Reviewing a minibinder against glucose-inhibited division protein B

The most distinctive residue of this site is an aspartate in an exposed loop, because four different side chains of the starting binder converge on it. The target is glucose-inhibited division protein B from Aliidiomarina, possibly only one domain of it. The binder is an 84-residue helical minibinder. Every structure and every outcome below was computed, not measured, so whether any of these designs really binds is unknown.

Target sequence: MRWILLILVTFTLAACVPQPRELALHVVAAEAQTLDGQLVKTSGVVRMYDDPLHYWVEDGQLNRVGLEGQNFARYVDQDVVVMGVFRMNADRGRYIEVSQIRTLR
Starting binder sequence: LREEIRRIYLRYLQIARSYTVDELARLLSKEEVEANYQFLKATLERVRRSEDAELRRRYEGPFRDYVRRFRLAREKIEEAEAAQ

A model of the two together, with the target as the first chain:
């Protein structure tokens, strides 16, 4: 009985976790070391090249952050909002392990 | 030619992943930015003039983007000099 109530309280509290603030892409790129490992939300235009196949979001100042974790083909050349865990390392640079992506209207 | 163009492309892809335009403008001298800009323009022309249609399809876009990155870095250096 008591453990069942604790589980229900835990689920209720998790449902109140705030979403990350949306950051402009140039902020995400500039704060890369600080944001490494953190959940981020940002926006930009999806681009891709196929040698090797890779996707990223970019802005008008050519800041770019890679997109990983799913097939982004349907978003190419579209404005999107993307959310996921930000990573930075020497081999792949700046990228997001995407959990949510949607087009802007 | 294709192997050479691909090696150049991969070098500048790594740069684009690793550095913002603002960082390029801060970390490189004006002379270094200009040298990269002229090299990339020449490389883009080599791609555009190639009879290899797959080379053009694959690499023209990327090299236009790399030229644009270094043009913007040059503009940022010039703006910073004018403000001093």
């Amino acid at each position: 009985m008591r453990w069942i109530l604790l589980i229900l309280v835990t689920f209720t509290l998790a449902a109140c976790v705030p979403q990350p603030r949306e950051l402009a892409l140039h902020v995400v790129a500039a704060e890369a070391q600080t944001l490494d490992g953190q959940l981020v939300k940002t926006s930009g235009v999806v681009r891709m090249y196929d040698d090797p196949l890779h996707y990223w979001v970019e802005d008008g100042q050519l800041n770019r952050v890679g997109l990983e974790g799913q097939n982004f083909a349907r978003y190419v050349d579209q404005d999107v909002v993307v959310m996921g865990v930000f990573r930075m390392n020497a081999d792949r640079g700046r990228y997001i392990e995407v959990s949510q992506i949607r087009t802007l209207r | 030619l294709r192997e050479e163009i691909r090696r150049i492309y991969l070098r500048y892809l790594q740069i684009a992943r690793s550095y913002t335009v603002d960082e390029l403008a801060r970390l490189l001298s004006k002379e270094e930015v200009e040298a990269n800009y002229q090299f990339l323009k020449a490389t883009l022309e080599r791609v555009r003039r190639s009879e290899d249609a797959e080379l053009r399809r694959r690499y023209e876009g990327p090299f236009r983007d790399y030229v644009r990155r270094f043009r913007l870095a040059r503009e940022k250096i010039e703006e910073a000099e004018a403000a001093q």

That aspartate is the target's Asp51. In the starting model, the binder's Arg6 and Tyr9 on helix 1 and Arg58 and Tyr59 on helix 4 all contacted it, while the binder's Arg57 and Arg58 paired with the neighboring target residue Asp50. Beyond this acidic loop lay the target's Tyr49, Leu62 and Glu58, facing helix 4, and a strand rich in arginine, including Arg92 and Arg94, facing helices 1 and 2. Each variant was compared with the template, meaning the best design so far, and replaced it only if predicted to be better.

The first substitution was L72E, on helix 4. Following L72E, this binder was predicted to bind the target much less tightly, and the template was kept. The binder's Leu72 had packed against the target's Gln61; with Glu72 the model no longer placed the binder reliably. A likely reason is that a charged side chain replaced a nonpolar one at a packed position.

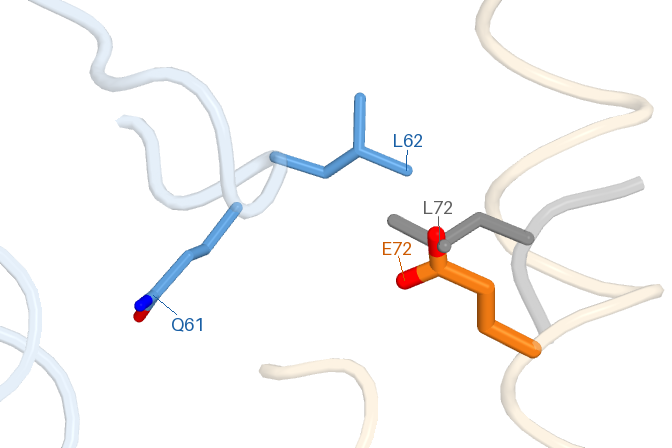
Close-up of L72E, with the old side chain in gray, the new one in orange, and the target's Gln61 and Leu62 in blue. Here and below, any dashes link polar atoms that lie close in one sampled model; the text follows the consensus of the predictions, so the two can differ.

Next came R68D, also on helix 4. R68D appeared strongly detrimental to predicted binding, and the template did not change. The binder's Arg68 had formed a salt bridge with the target's Glu58 and packed on its Leu62. Asp68 left no dependable pose, perhaps because its negative charge would repel Glu58 where arginine had attracted it.

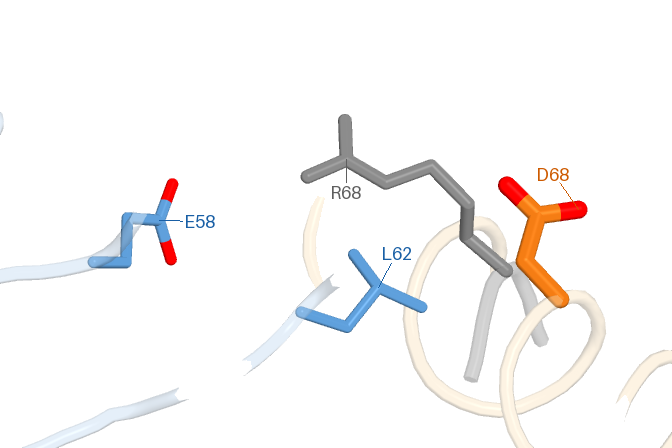
Close-up of R68D beside the target's Glu58 and Leu62.

P62S altered the part of helix 4 facing the target's Tyr49. The P62S variant was predicted to associate with the target far less readily than the template, which stood. Pro62 of the binder had packed on Tyr49, and the serine model gave no trustworthy placement. The smaller, polar side chain probably offered too little nonpolar surface to the aromatic ring.

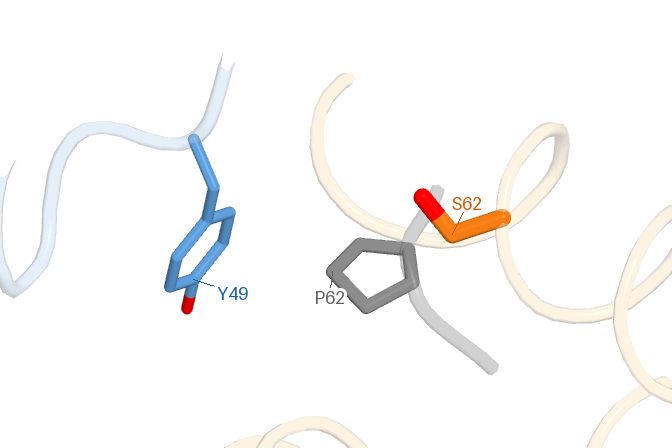
Close-up of P62S beside the target's Tyr49.

V21I enlarged a helix 2 side chain at the edge of the interface. Following V21I, this binder was predicted to bind much less tightly, so the template was retained. Residue 21 itself made only slight contact with the target's Gln61 and Leu62 before and after. The changes lay elsewhere: the binder's Tyr9 left Asp51 and packed on Tyr49, and its Arg57 lost the salt bridge with Asp50. New contacts from the binder's Thr20 to Ala29 and from the backbone of its Arg58 to Tyr49 came with the shift. The added bulk may have disturbed the fit, though the local contacts do not show how.

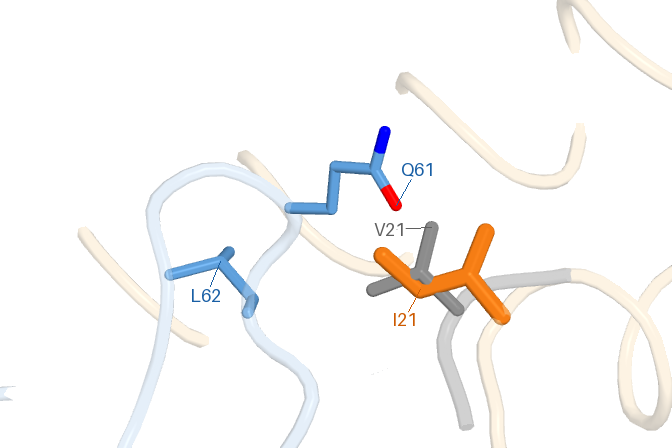
Close-up of V21I near the target's Gln61 and Leu62.

S18H was made on helix 1, beside the arginine-rich strand. S18H appeared detrimental to predicted binding, and the template was unchanged. The backbone of binder residue 18 kept its hydrogen bond to the target's Arg94, while the His18 side chain packed on Gly93 and hydrogen-bonded to the backbone of Ala90. In exchange, the binder's Gln14 lost its hydrogen bonds to the backbone of Ala90 and Asp91. The larger histidine may have displaced Gln14, making the new contacts a poor trade.

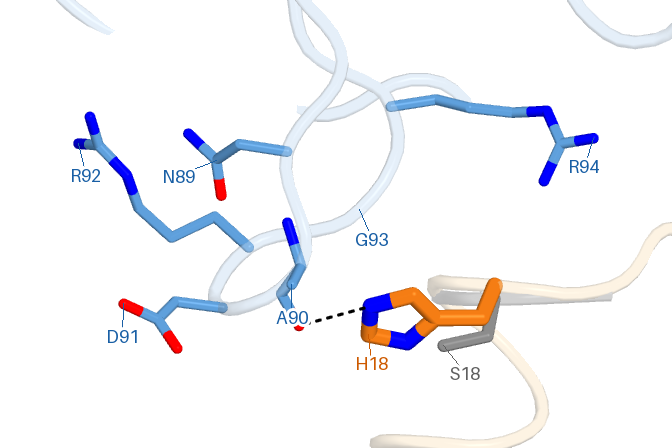
Close-up of S18H beside the target's Asn89, Ala90, Asp91, Arg92, Gly93 and Arg94.

R57Q removed a positive charge from helix 4. The R57Q variant was predicted to associate about as readily as the template, and it was not carried forward. The binder's Arg57 had formed a salt bridge with the target's Asp50, whereas Gln57 made no lasting contact. The binder's Arg58 also paired with Asp50, which may explain why the loss mattered little.

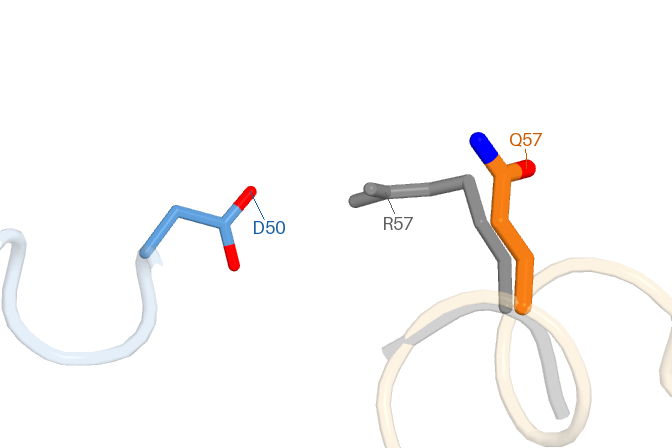
Close-up of R57Q beside the target's Asp50.

R69M replaced another helix 4 arginine, this time with a nonpolar side chain. Following R69M, this binder was predicted to bind the target more tightly, and the variant became the new template. Arg69 had packed on the target's Leu62 and hydrogen-bonded to its backbone; Met69 only grazed it. Elsewhere, the binder's Asp65 gained a salt bridge with the target's Arg64, while its Arg58 lost one with Asp51. Removing the positive charge at position 69 may have freed Asp65 to pair with Arg64.

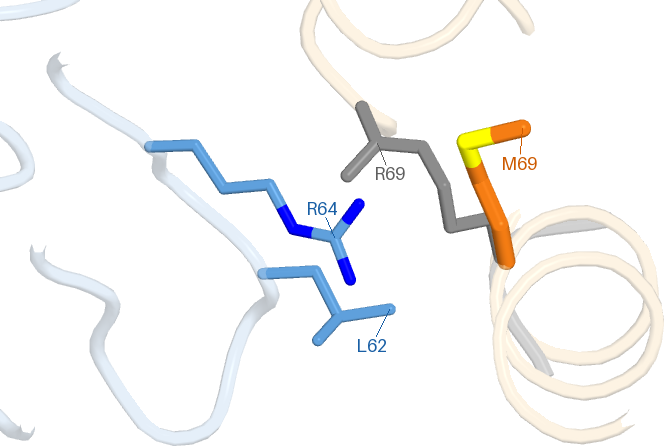
Close-up of R69M beside the target's Leu62 and Arg64.

On this R69M template, D65A shortened that same aspartate. D65A appeared strongly detrimental to predicted binding, and the template remained in place. Asp65 of the binder had packed on and hydrogen-bonded to the target's Tyr49 and formed the salt bridge with Arg64. Alanine can do neither polar job, which probably contributed to the loss of any reliable pose.

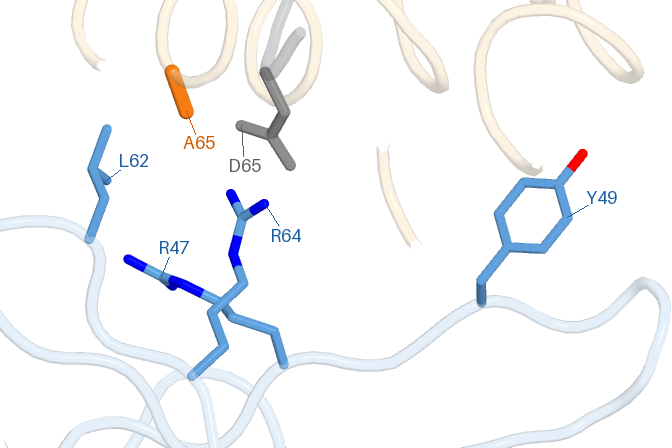
Close-up of D65A beside the target's Arg47, Tyr49, Leu62 and Arg64.

E23M exchanged an acidic helix 2 residue for a nonpolar one. The E23M variant was predicted to associate less readily than the template, which was kept. The binder's Glu23 had formed a salt bridge with the target's Arg94; Met23 made no steady contact. The backbones of the binder's Ala16 and Arg17 gained hydrogen bonds to Arg94, but these apparently did not make up for the lost charge pairing.

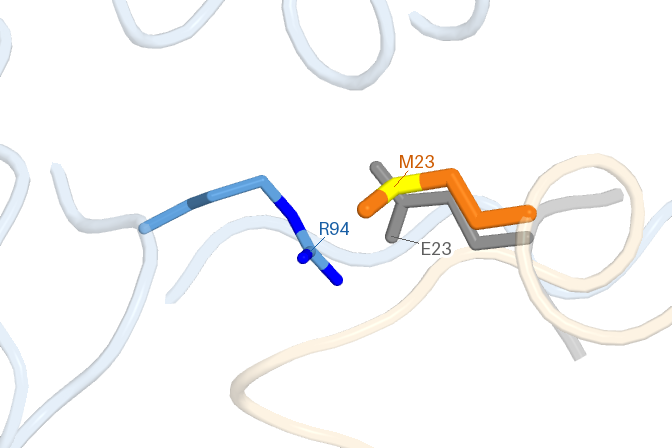
Close-up of E23M beside the target's Arg94.

R68L returned to the helix 4 arginine near Glu58. Following R68L, this binder was predicted to bind much less tightly, and it was set aside. Leu68 still packed on the target's Leu62, as Arg68 had, so that contact alone was not enough. The binder's Asp65 now sat near the target's Glu58, a like charge, and its Gln14, Arg17 and Arg57 lost contacts with Ala90, Arg92 and Asp50 respectively. Without a positive charge at position 68, the negative charge of Glu58 was probably poorly balanced.

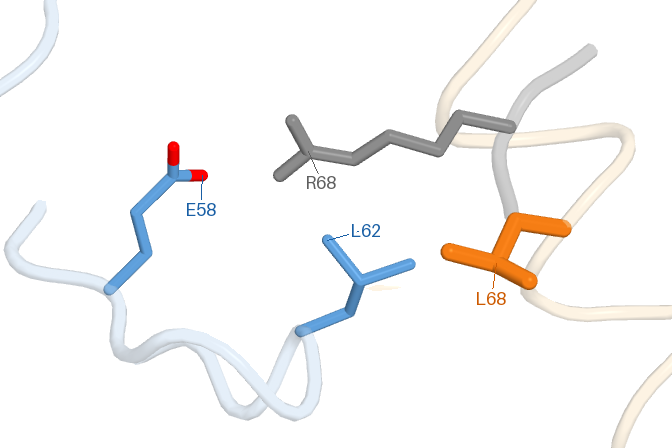
Close-up of R68L beside the target's Glu58 and Leu62.

P62K placed a long, charged side chain opposite Tyr49. P62K appeared strongly detrimental to predicted binding, and the template held. The binder's Pro62 had packed on Tyr49; Lys62 gave no dependable pose. Size alone evidently does not replace proline's compact nonpolar surface here.

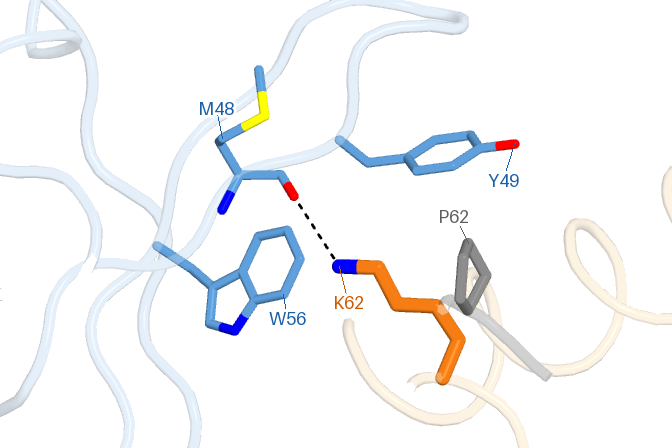
Close-up of P62K beside the target's Met48, Tyr49 and Trp56.

R6Y changed the helix 1 arginine at Asp51. The R6Y variant was predicted to associate less readily than the template, which carried on. The binder's Arg6 had packed on Asp51 and formed a salt bridge with it, while Tyr6 made only slight contact. The binder's Arg58 gained a salt bridge with Asp51, but its Arg57 lost Asp50 and its Tyr59 lost a hydrogen bond to Asp51. A neutral tyrosine cannot supply the charge pairing that arginine did.

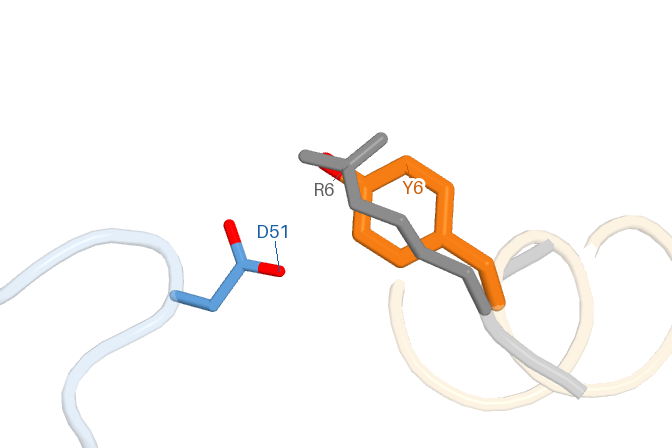
Close-up of R6Y beside the target's Asp51, on the R69M template.

D65Y put an aromatic side chain at position 65. Following D65Y, this binder was predicted to bind less tightly, so it did not replace the template. Tyr65 packed on the target's Leu62 and hydrogen-bonded to Arg64, but the aspartate's salt bridge and its contacts with Tyr49 were gone. The binder's Arg57 and Arg58 also lost their salt bridges with Asp50. The missing negative charge is a plausible cause.

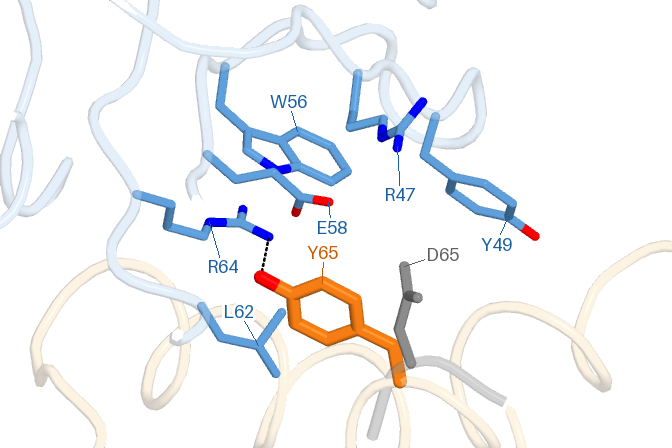
Close-up of D65Y beside the target's Arg47, Tyr49, Trp56, Glu58, Leu62 and Arg64.

R58H tested the arginine facing the acidic loop. R58H appeared detrimental to predicted binding, and the template stayed. Arg58 of the binder had paired with the target's Asp50 and packed on Asp51; His58 kept only a hydrogen bond to Asp50. Histidine is smaller and often uncharged, so it probably served the two acids less well.

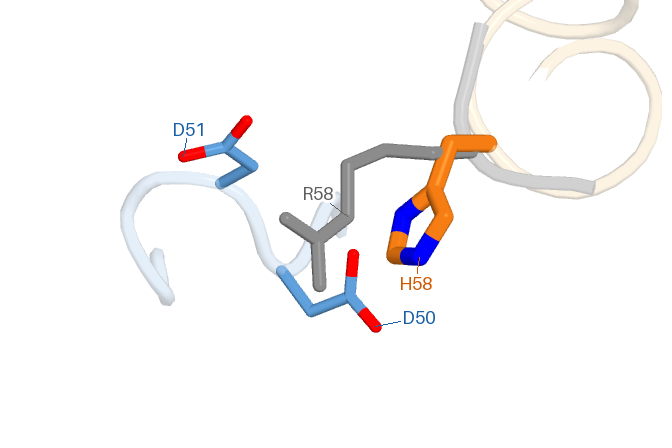
Close-up of R58H beside the target's Asp50 and Asp51.

P62Q offered Tyr49 an uncharged polar side chain. The P62Q variant was predicted to associate far less readily than the template, which was retained. The packing of the binder's Pro62 on Tyr49 gave way to a model without a reliable pose. Polarity, even without charge, seems unsuited to this position.

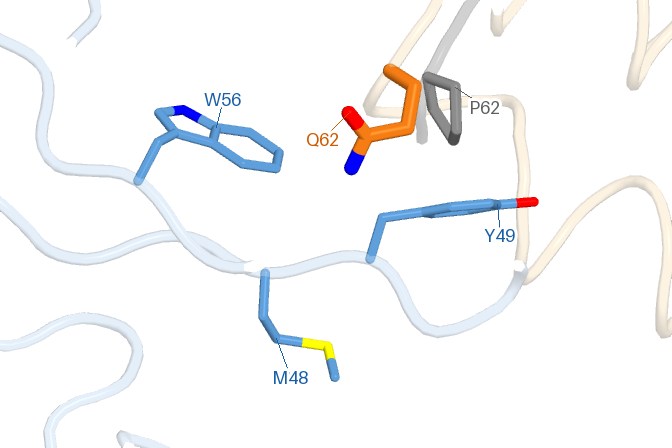
Close-up of P62Q beside the target's Met48, Tyr49 and Trp56.

S18L brought a nonpolar side chain to helix 1. Following S18L, this binder was predicted to bind the target more tightly, and it became the template, now carrying both R69M and S18L. The binder's Ser18 had only brushed the target's Ala90 and Arg94; the backbone of Leu18 hydrogen-bonded to Arg94. The binder's Gln14 lost its hydrogen bond to the backbone of Ala90. These contacts do not clearly explain the gain.

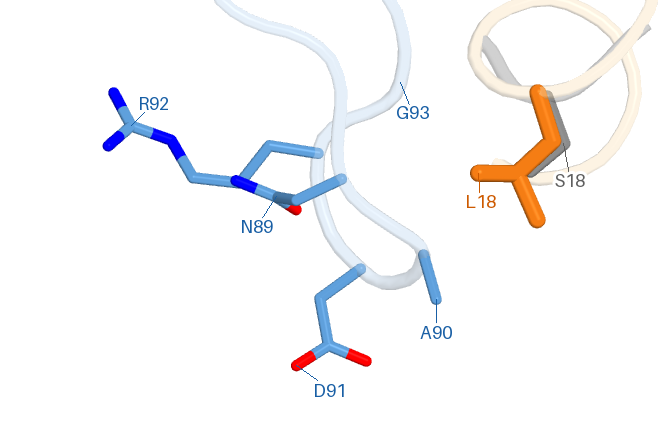
Close-up of S18L beside the target's Asn89, Ala90, Asp91, Arg92 and Gly93.

R6Y was then made on this newer template. R6Y appeared detrimental to predicted binding, and the template was left as it was. Tyr6 did pack on the target's Asp51, but without the salt bridge of Arg6. The binder's Tyr9 lost its contacts with Asp51 and its Tyr59 lost a hydrogen bond there, despite a new salt bridge from Arg58. The loss of charge at position 6 again offers a reasonable explanation.

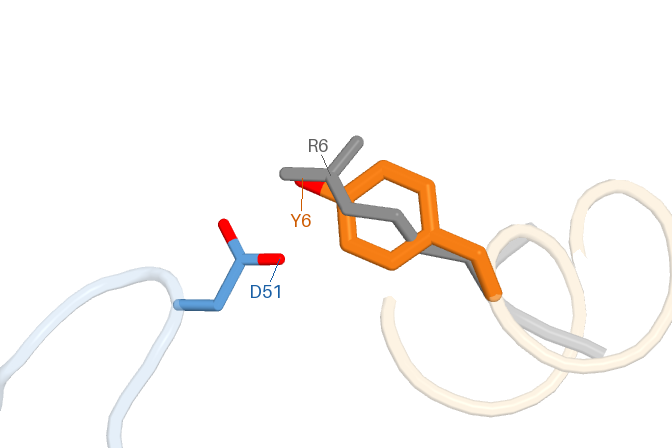
Close-up of R6Y beside the target's Asp51, on the template carrying R69M and S18L.

The best design overall was therefore the starting binder with S18L and R69M, predicted to bind far more tightly than the start.

Best binder sequence: LREEIRRIYLRYLQIARLYTVDELARLLSKEEVEANYQFLKATLERVRRSEDAELRRRYEGPFRDYVRMFRLAREKIEEAEAAQ

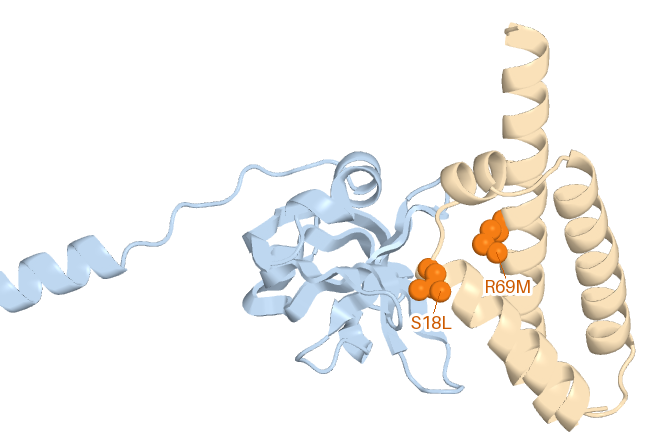
The whole complex, with the target in pale blue, the binder in pale orange, and the side chains that differ from the start as orange spheres.

For this target, the predictions favor positive charge against the acidic loop: arginine at binder positions 6 and 58, facing Asp51 and Asp50. Arginine 57 also reaches Asp50 but looked dispensable. Position 68 favors arginine, near Glu58 and Leu62; neither a negative nor a nonpolar replacement was tolerated. Negative charge is favored at position 65, near Tyr49 and the arginines Arg47 and Arg64, and at position 23, opposite Arg94.

Nonpolar side chains suit the packed positions. Proline at 62 outperformed serine, lysine and glutamine against Tyr49, and leucine at 72 outperformed glutamate. Leucine at 18 was favored over serine, and histidine was not, though the contacts leave the reason open. Methionine at 69 was favored over arginine, possibly through its effect on Asp65. At position 21, valine was favored over the slightly larger isoleucine, a caution against adding bulk even where contact is slight. Above all, the predictions advise against reversing or removing charges that pair with the target, and against putting polar groups where the binder packs on Tyr49 or Gln61.